# Designing a minibinder against a Pseudomonas thioredoxin family protein

This site poses a mixed chemical problem. Its helices, strands and loops present aromatic and aliphatic side chains, exposed backbone groups and charges of both signs. A binder has to cover the greasy patches while finding partners for any polar groups it buries.

The target is a Pseudomonas thioredoxin family protein, possibly one domain of it: MSLRPVTRLDQLQALLDDCTRQRPAMVMVGSASCPPCCTMHPGVARLGSQHPQVDFHYFNVDLFEDHPQEPALTLLFQSLSLHYLPSHILLPVAGPNLVVCATSITRLIDALTEHHILRRAPFHARRPDHRLLQRHRPRPRRQLQVRRLRRVGDRAQGR

The starting design is a 63-residue minibinder: QVDLSQVDAKEPTLFMRAGDSPEEYKKVLKEFKKKIKELEKQGFEVYAITEGKGWLFAHIRRV

The two are predicted to dock like this:
Amino acid sequence: MSLRPVTRLDQLQALLDDCTRQRPAMVMVGSASCPPCCTMHPGVARLGSQHPQVDFHYFNVDLFEDHPQEPALTLLFQSLSLHYLPSHILLPVAGPNLVVCATSITRLIDALTEHHILRRAPFHARRPDHRLLQRHRPRPRRQLQVRRLRRVGDRAQGR
Amino acid sequence: QVDLSQVDAKEPTLFMRAGDSPEEYKKVLKEFKKKIKELEKQGFEVYAITEGKGWLFAHIRRV
């Protein structure tokens, strides 16, 4: 099973509080009433199968409909600033836990790699099956996003 | 915050607990509308609001 279900709040809390994990992990938080969650779920399951060194989990908020622990779950989500679905709780071996809202597998893979959940692929691997990838690196300019020009609260961009 | 909406999250779903009492539900709706206004300032549009399974959902898209 490529995505392990987390069905109880104490299970989720134990994953978040684990300071001794030896394997990186991730918890996808979603709902059947969330269209991007449903669209993304098979891709995340595929990531779990492709990366057996990482523990991938799924937490379905629907299980807490009319549940006595729904208020406690809400407080936990507030403490995590988790307000959007799908959200992915990143659980690295070292460093803080993080929450990322991503609706595409490509964006999720980038976040998992940046936060040391997935290993960076070696560009010069000698496996014959990967020669095609070496020709077009996946745009090494992804960090340009943070280049804030000079950051001067310039023009209101969202008008 | 822009990172909450992320440039790659084109159609996220905002969700909040619906609450069990009419008083709490009114408070949740007030906070929900405030979040929606903030998202609209950041270039998102709410195209549907649904309620089910004890949650309020706002389905959002980048405009």

All structures and outcomes here are model predictions, so experiments might show something different. Each variant is built on and compared with the parent, the best design so far. Swaps always refer to the binder.

## 1. D8S/L39R

Problem: Does D8S/L39R give better predicted affinity than the parent has?

Solution: No, predicted affinity is poorer, and the parent stays. In the parent, loop residue D8 forms a salt bridge with target R107, and helix residue L39 packs against target Y84. The variant cannot be placed reliably. Removing an ion pair or putting charge on a hydrophobic contact could each be responsible.

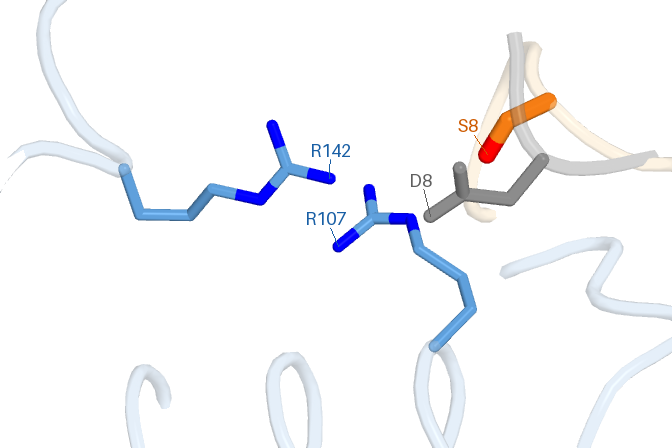
D8S is laid onto the parent's pose near target R107 and R142, with the old side chain gray, the new one orange and target residues blue. Dashes in these pictures mark polar contacts in a single prediction; the text goes by what most predictions agree on, which may be fewer bonds.

## 2. T13S/L14F

Problem: Is T13S/L14F predicted to improve binding, or is it a liability?

Solution: It improves predicted binding and becomes the parent. Both swaps lie in the first strand. S13 keeps threonine's backbone hydrogen bond with target L85, and F14, like leucine, rests on target H83 and Y84. The pose shifts, bringing binder P12 against target C101. A phenyl ring may suit those two aromatic neighbors, though neither swap is tested alone.

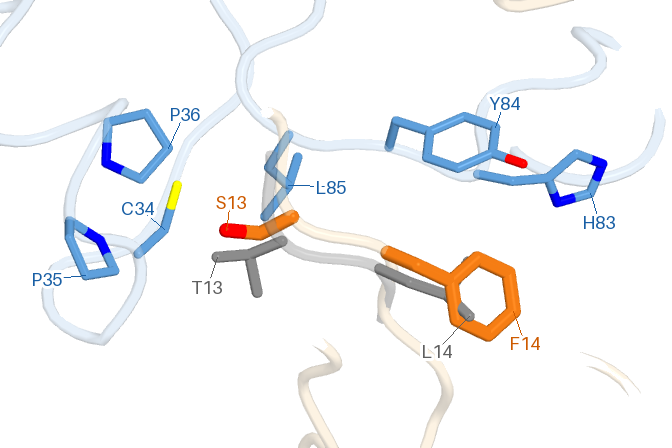
T13S/L14F is shown with target C34, H83, Y84 and L85.

## 3. A9F/E11S

Problem: How does A9F/E11S compare with the parent in predicted affinity?

Solution: It falls short in the prediction and is dropped. In the loop before the first strand, A9 touches target C101, and F9 reaches target Y84 as well. S11, like glutamate, only grazes target P36 and T103. Binder P12 also gains contact with target T103, so the contacts do not explain the loss.

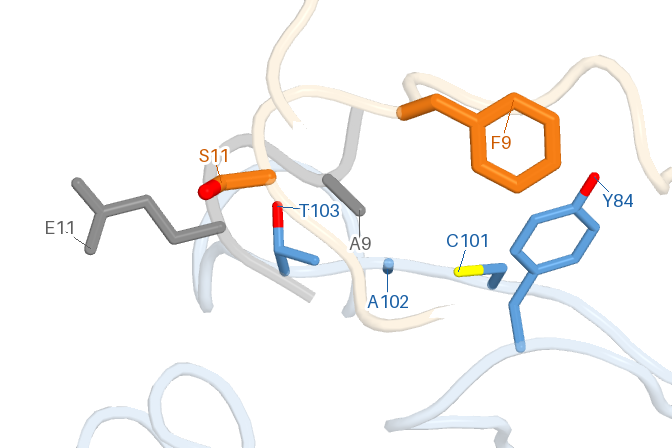
A9F/E11S is shown with target Y84, C101, A102 and T103.

## 4. E11N

Problem: Does E11N give better predicted affinity than the parent has?

Solution: Yes, predicted affinity is better, and E11N is kept. Where glutamate merely brushes target P36 and T103, asparagine packs on T103 and hydrogen-bonds to it. A short, neutral amide seems to fit this polar spot. As the pose adjusts, binder K10 loses its backbone bond to T103, S13 meets target C34, and K53 forms a salt bridge with target E65.

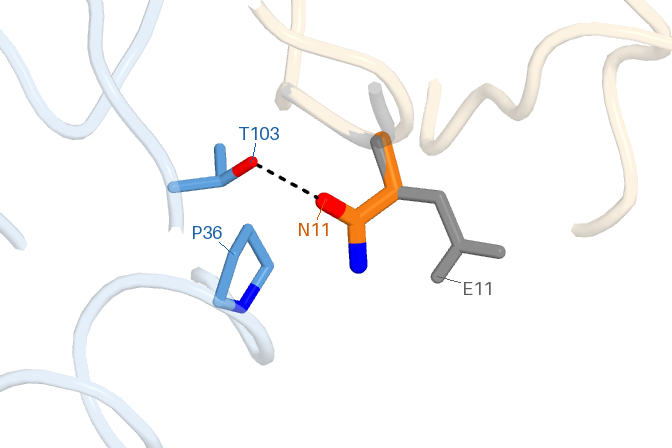
E11N is shown with target P36 and T103.

## 5. S13R/F14N

Problem: Is S13R/F14N predicted to improve binding, or is it a liability?

Solution: It is a severe predicted liability and is discarded. The parent's S13 sits against target C34 and bonds to the L85 backbone, while F14 covers target H83 and Y84. No dependable pose emerges for the variant. Arginine may crowd the strand pairing, and asparagine offers little nonpolar surface.

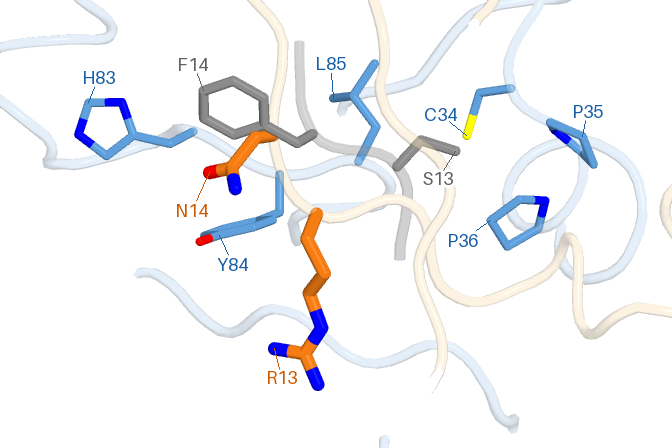
S13R/F14N is laid onto the parent's pose near target C34, H83, Y84 and L85.

## 6. V7I/F14I

Problem: How does V7I/F14I compare with the parent in predicted affinity?

Solution: It is predicted to fall far short, so the parent stands. Loop residue V7 packs on target C101, and F14 on target H83 and Y84. With isoleucine at both positions, the binder's placement is uncertain. Both swaps remain hydrophobic, which suggests that shape matters at one or both.

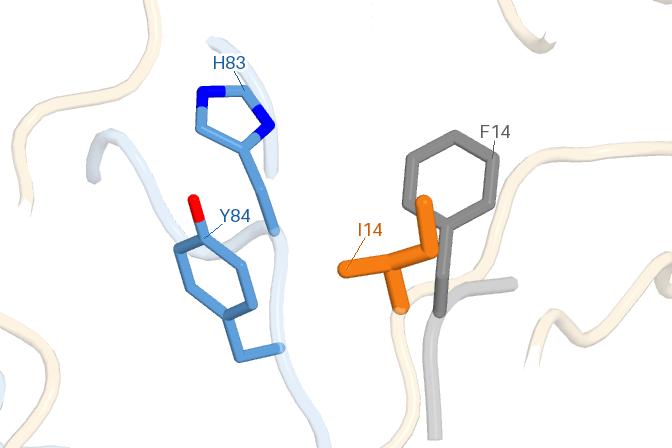
F14I is shown with target H83 and Y84.

## 7. D3W/P12N

Problem: Does D3W/P12N give better predicted affinity than the parent has?

Solution: No, predicted affinity is far poorer, and neither swap is kept. D3 has no lasting target contact, whereas P12 lies against target Y84 and C101. The model finds no convincing arrangement for the variant. Losing proline's packing and loop rigidity is a plausible cause, but the tryptophan may contribute.

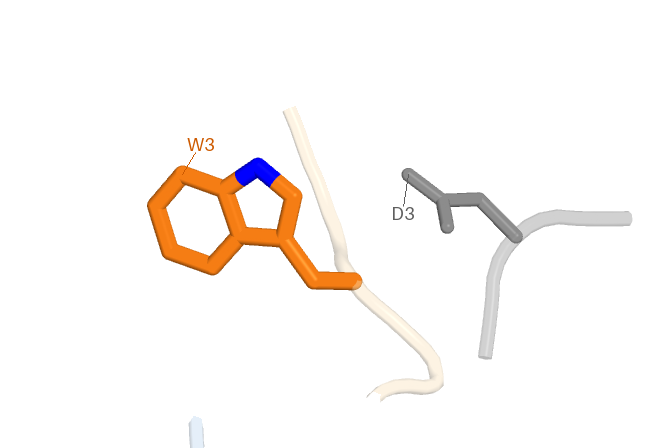
D3W is laid onto the parent's pose, with no target residue close enough to draw.

## 8. A9V/F14M

Problem: Is A9V/F14M predicted to improve binding, or is it a liability?

Solution: It is a predicted liability and is set aside. V9 keeps alanine's contacts with target C101, A102 and T103. M14 holds target Y84 but gives up phenylalanine's contact with H83, and binder N11 stops packing on target T103. The flexible methionine may cover less, or valine may nudge the loop.

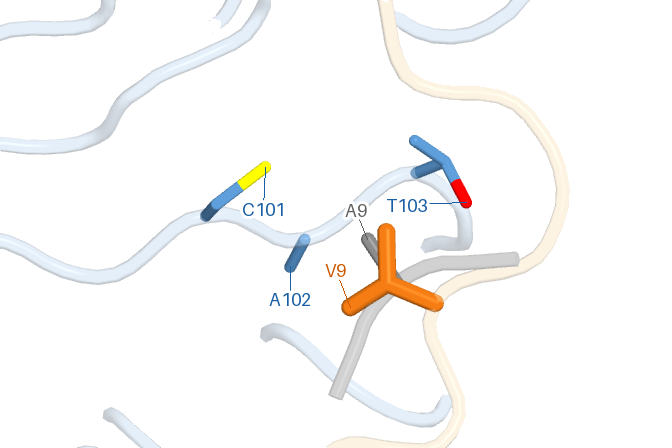
A9V is shown with target C101, A102 and T103.

## 9. D8N/K53E

Problem: How does D8N/K53E compare with the parent in predicted affinity?

Solution: It falls short in the model, and the parent remains. N8 touches target R107 but loses aspartate's salt bridge and backbone hydrogen bond to it. In another loop, E53 stays against target D62 but replaces lysine's salt bridge to target E65 with a like-charge approach. Either electrostatic change could explain the result.

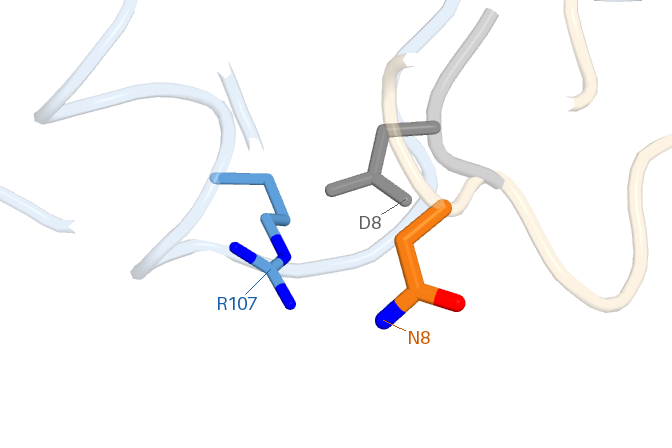
D8N is shown with target R107, the parent laid onto the new pose.

## 10. Q6N/K53A

Problem: Does Q6N/K53A give better predicted affinity than the parent has?

Solution: Yes, predicted affinity is better, and both swaps carry forward. Loop residue Q6 has no stable contact, but N6 makes a backbone-to-backbone hydrogen bond with target C101, as binder D8 now does too. A53 still touches target D62 and E65 without lysine's salt bridge, and S13 leaves target C34. The new backbone pairing may outweigh those losses.

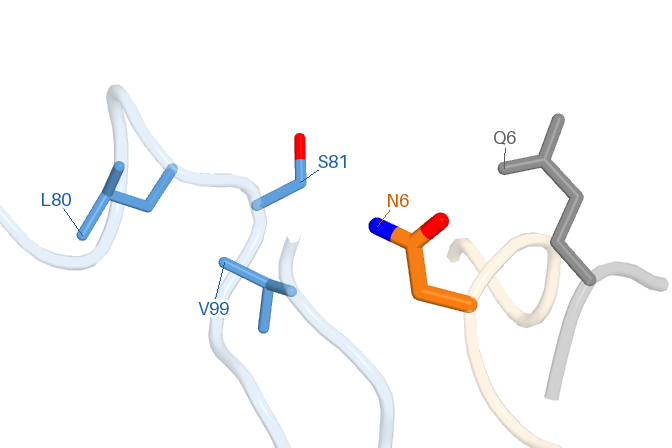
Q6N is shown with target L80, S81 and V99, the parent laid onto the new pose.

## 11. A9Q/F14L

Problem: Is A9Q/F14L predicted to improve binding, or is it a liability?

Solution: It is a major predicted liability and is rejected. Q9 loses alanine's hold on target C101, A102 and T103, and L14 keeps target Y84 but not H83. Binder L39 also leaves Y84. New hydrogen bonds from binder D8 to target T103 apparently cannot make up for the lost packing.

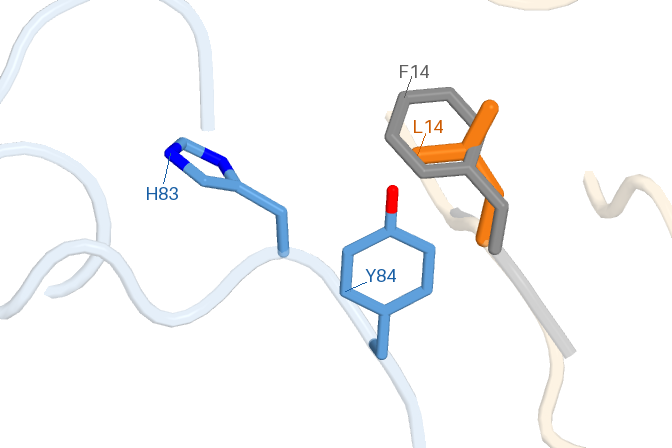
F14L is shown with target H83 and Y84, the parent laid onto the new pose.

## 12. A9G/A53Q

Problem: How does A9G/A53Q compare with the parent in predicted affinity?

Solution: It is predicted to trail far behind and goes no further. A9 nestles against target C101, A102 and T103, and A53 against target D62 and E65. The variant has no trustworthy pose. Glycine removes a methyl group and may loosen the loop, though glutamine's share is unknown.

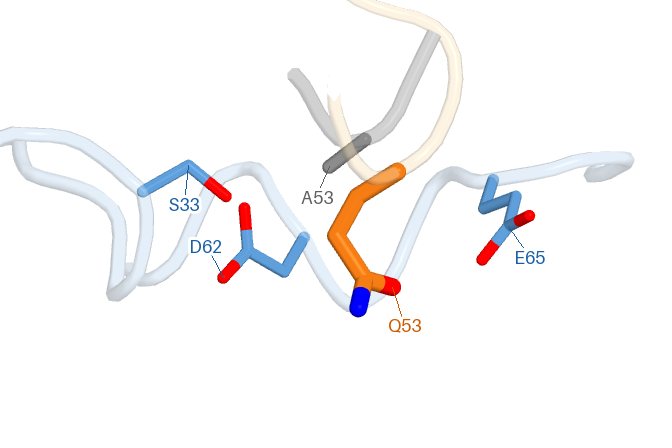
A53Q is shown with target S33, D62 and E65.

## 13. D8E/H59Y

Problem: Does D8E/H59Y give better predicted affinity than the parent has?

Solution: No, predicted affinity is much poorer, so the parent holds. D8 pairs with the target's C101 backbone and R107 charge, while H59, in the third strand, packs on target P35. The variant's position is unresolved. Glutamate preserves the charge, so its extra length or tyrosine's bulk may be at fault.

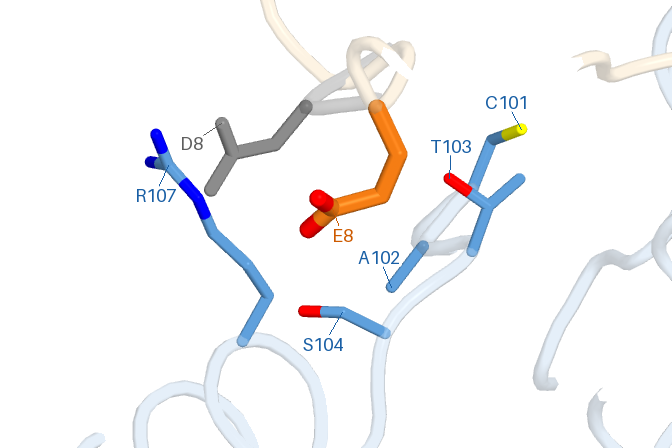
D8E is laid onto the parent's pose near target C101, T103 and R107.

## 14. N11Q/T50E

Problem: Is N11Q/T50E predicted to improve binding, or is it a liability?

Solution: It is a large predicted liability and is abandoned. N11 hydrogen-bonds to target T103, and T50, in the second strand, only skims target S33. The model cannot settle the variant on the target. A longer amide may overshoot T103, or the added charge may be unwelcome.

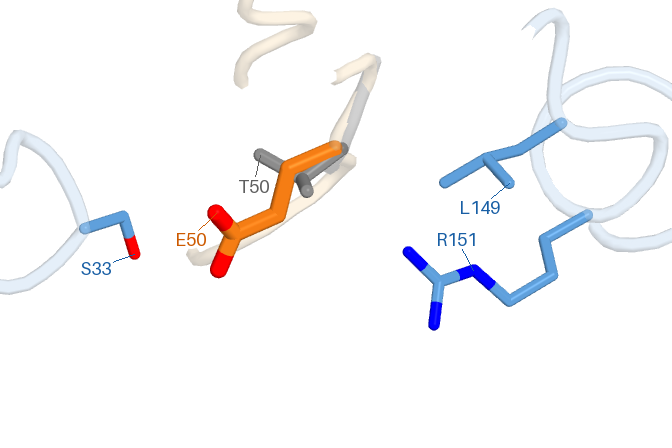
T50E is laid onto the parent's pose near target S33, L149 and R151.

## 15. S13A/V46A

Problem: How does S13A/V46A compare with the parent in predicted affinity?

Solution: It falls short in the prediction and is not retained. A13 preserves serine's backbone bond with target L85, and second-strand position 46 makes no regular target contact either way. Yet binder N11 loses its bond to target T103, and P12 leaves target Y84. Removing the hydroxyl or trimming valine may disturb the loop indirectly.

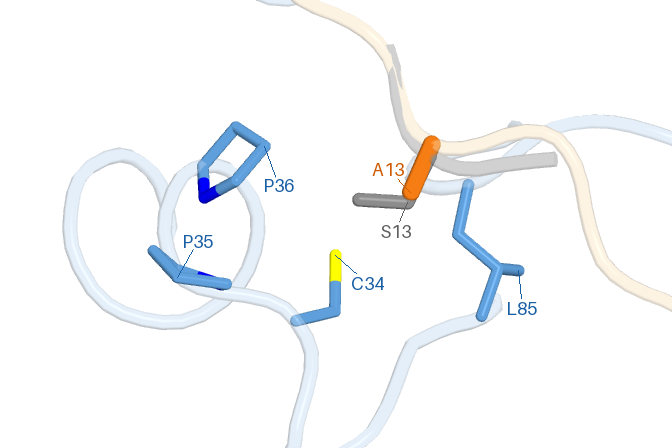
S13A is shown with target C34, P35, P36 and L85.

## 16. D3E/E40Q

Problem: Does D3E/E40Q give better predicted affinity than the parent has?

Solution: No, predicted affinity is about equal, and the parent stays. D3 brushes target S81 and Y84, while E3 makes no consistent contact, nor does helix position 40 before or after. Binder N6 loses its backbone bond with target C101 at no evident net cost.

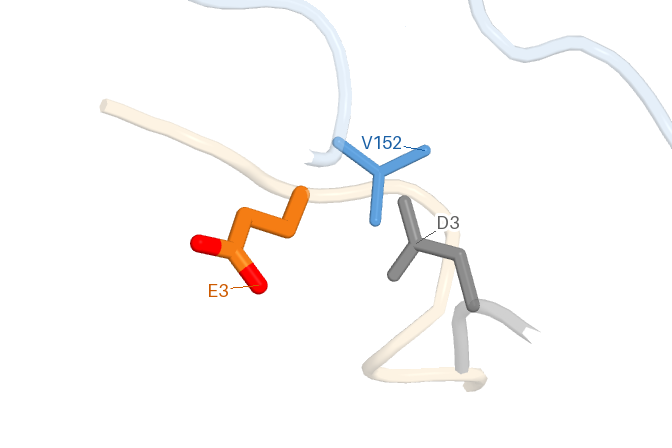
D3E is shown with target V152, the parent laid onto the new pose.

## 17. Y25K/I60L

Problem: Is Y25K/I60L predicted to improve binding, or is it a liability?

Solution: It greatly improves predicted binding and becomes the parent. Helix position 25 has no persistent target contact as either residue, and third-strand L60, like isoleucine, only grazes target Y84. The pose shifts, and binder N6 gains a hydrogen bond to the backbone of target S81. These contacts hardly explain so large a gain, which may reflect how the binder itself packs.

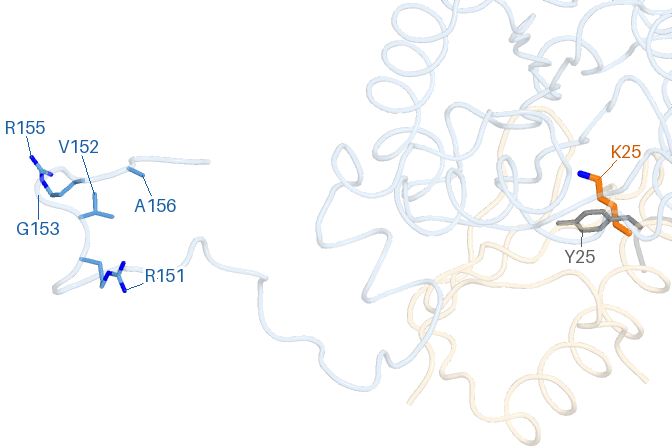
Y25K is shown with target R151, V152, G153, R155 and A156.

## What this target wants

The best design carries Q6N/E11N/T13S/L14F/Y25K/K53A/I60L and is predicted to bind far better than the start: QVDLSNVDAKNPSFFMRAGDSPEEKKKVLKEFKKKIKELEKQGFEVYAITEGAGWLFAHLRRV

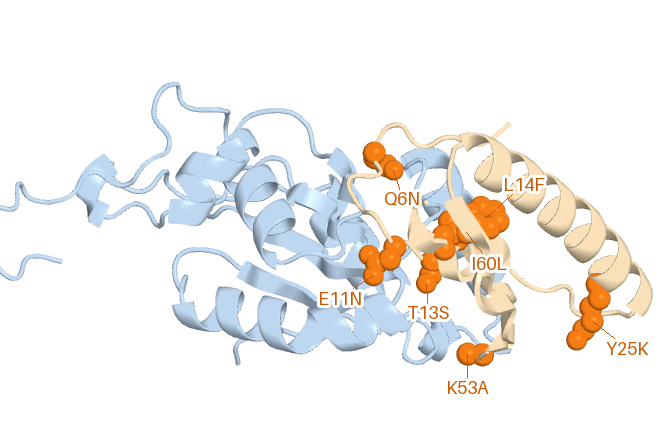
The final complex shows the target in pale blue, the binder in pale orange and the side chains that differ from the start as orange spheres.

The predictions favor a first strand that pairs with the target backbone, binder S13 with L85 and binder F15 with H83. Around it they favor nonpolar packing, with binder F14 on target H83 and Y84, and binder P12 and L39 on Y84. Binder F15 also covers target F77 and L82, and W55 covers target V61, L73 and F77, although neither position is varied.

In the loop facing target C101, T103 and R107, the predictions favor compact side chains: asparagine at 6, aspartate at 8 for the salt bridge, alanine at 9 and asparagine at 11 for the hydrogen bond. Only E11N is tested alone, so the other preferences are inferred from pairs. Alanine suffices at 53, and K25 with L60 is favored as a pair.

The same predictions argue against bulk or charge at 13, replacing the ring at 14, resizing residue 9, lengthening residue 8 or 11, removing P12, and placing an acid beside target E65.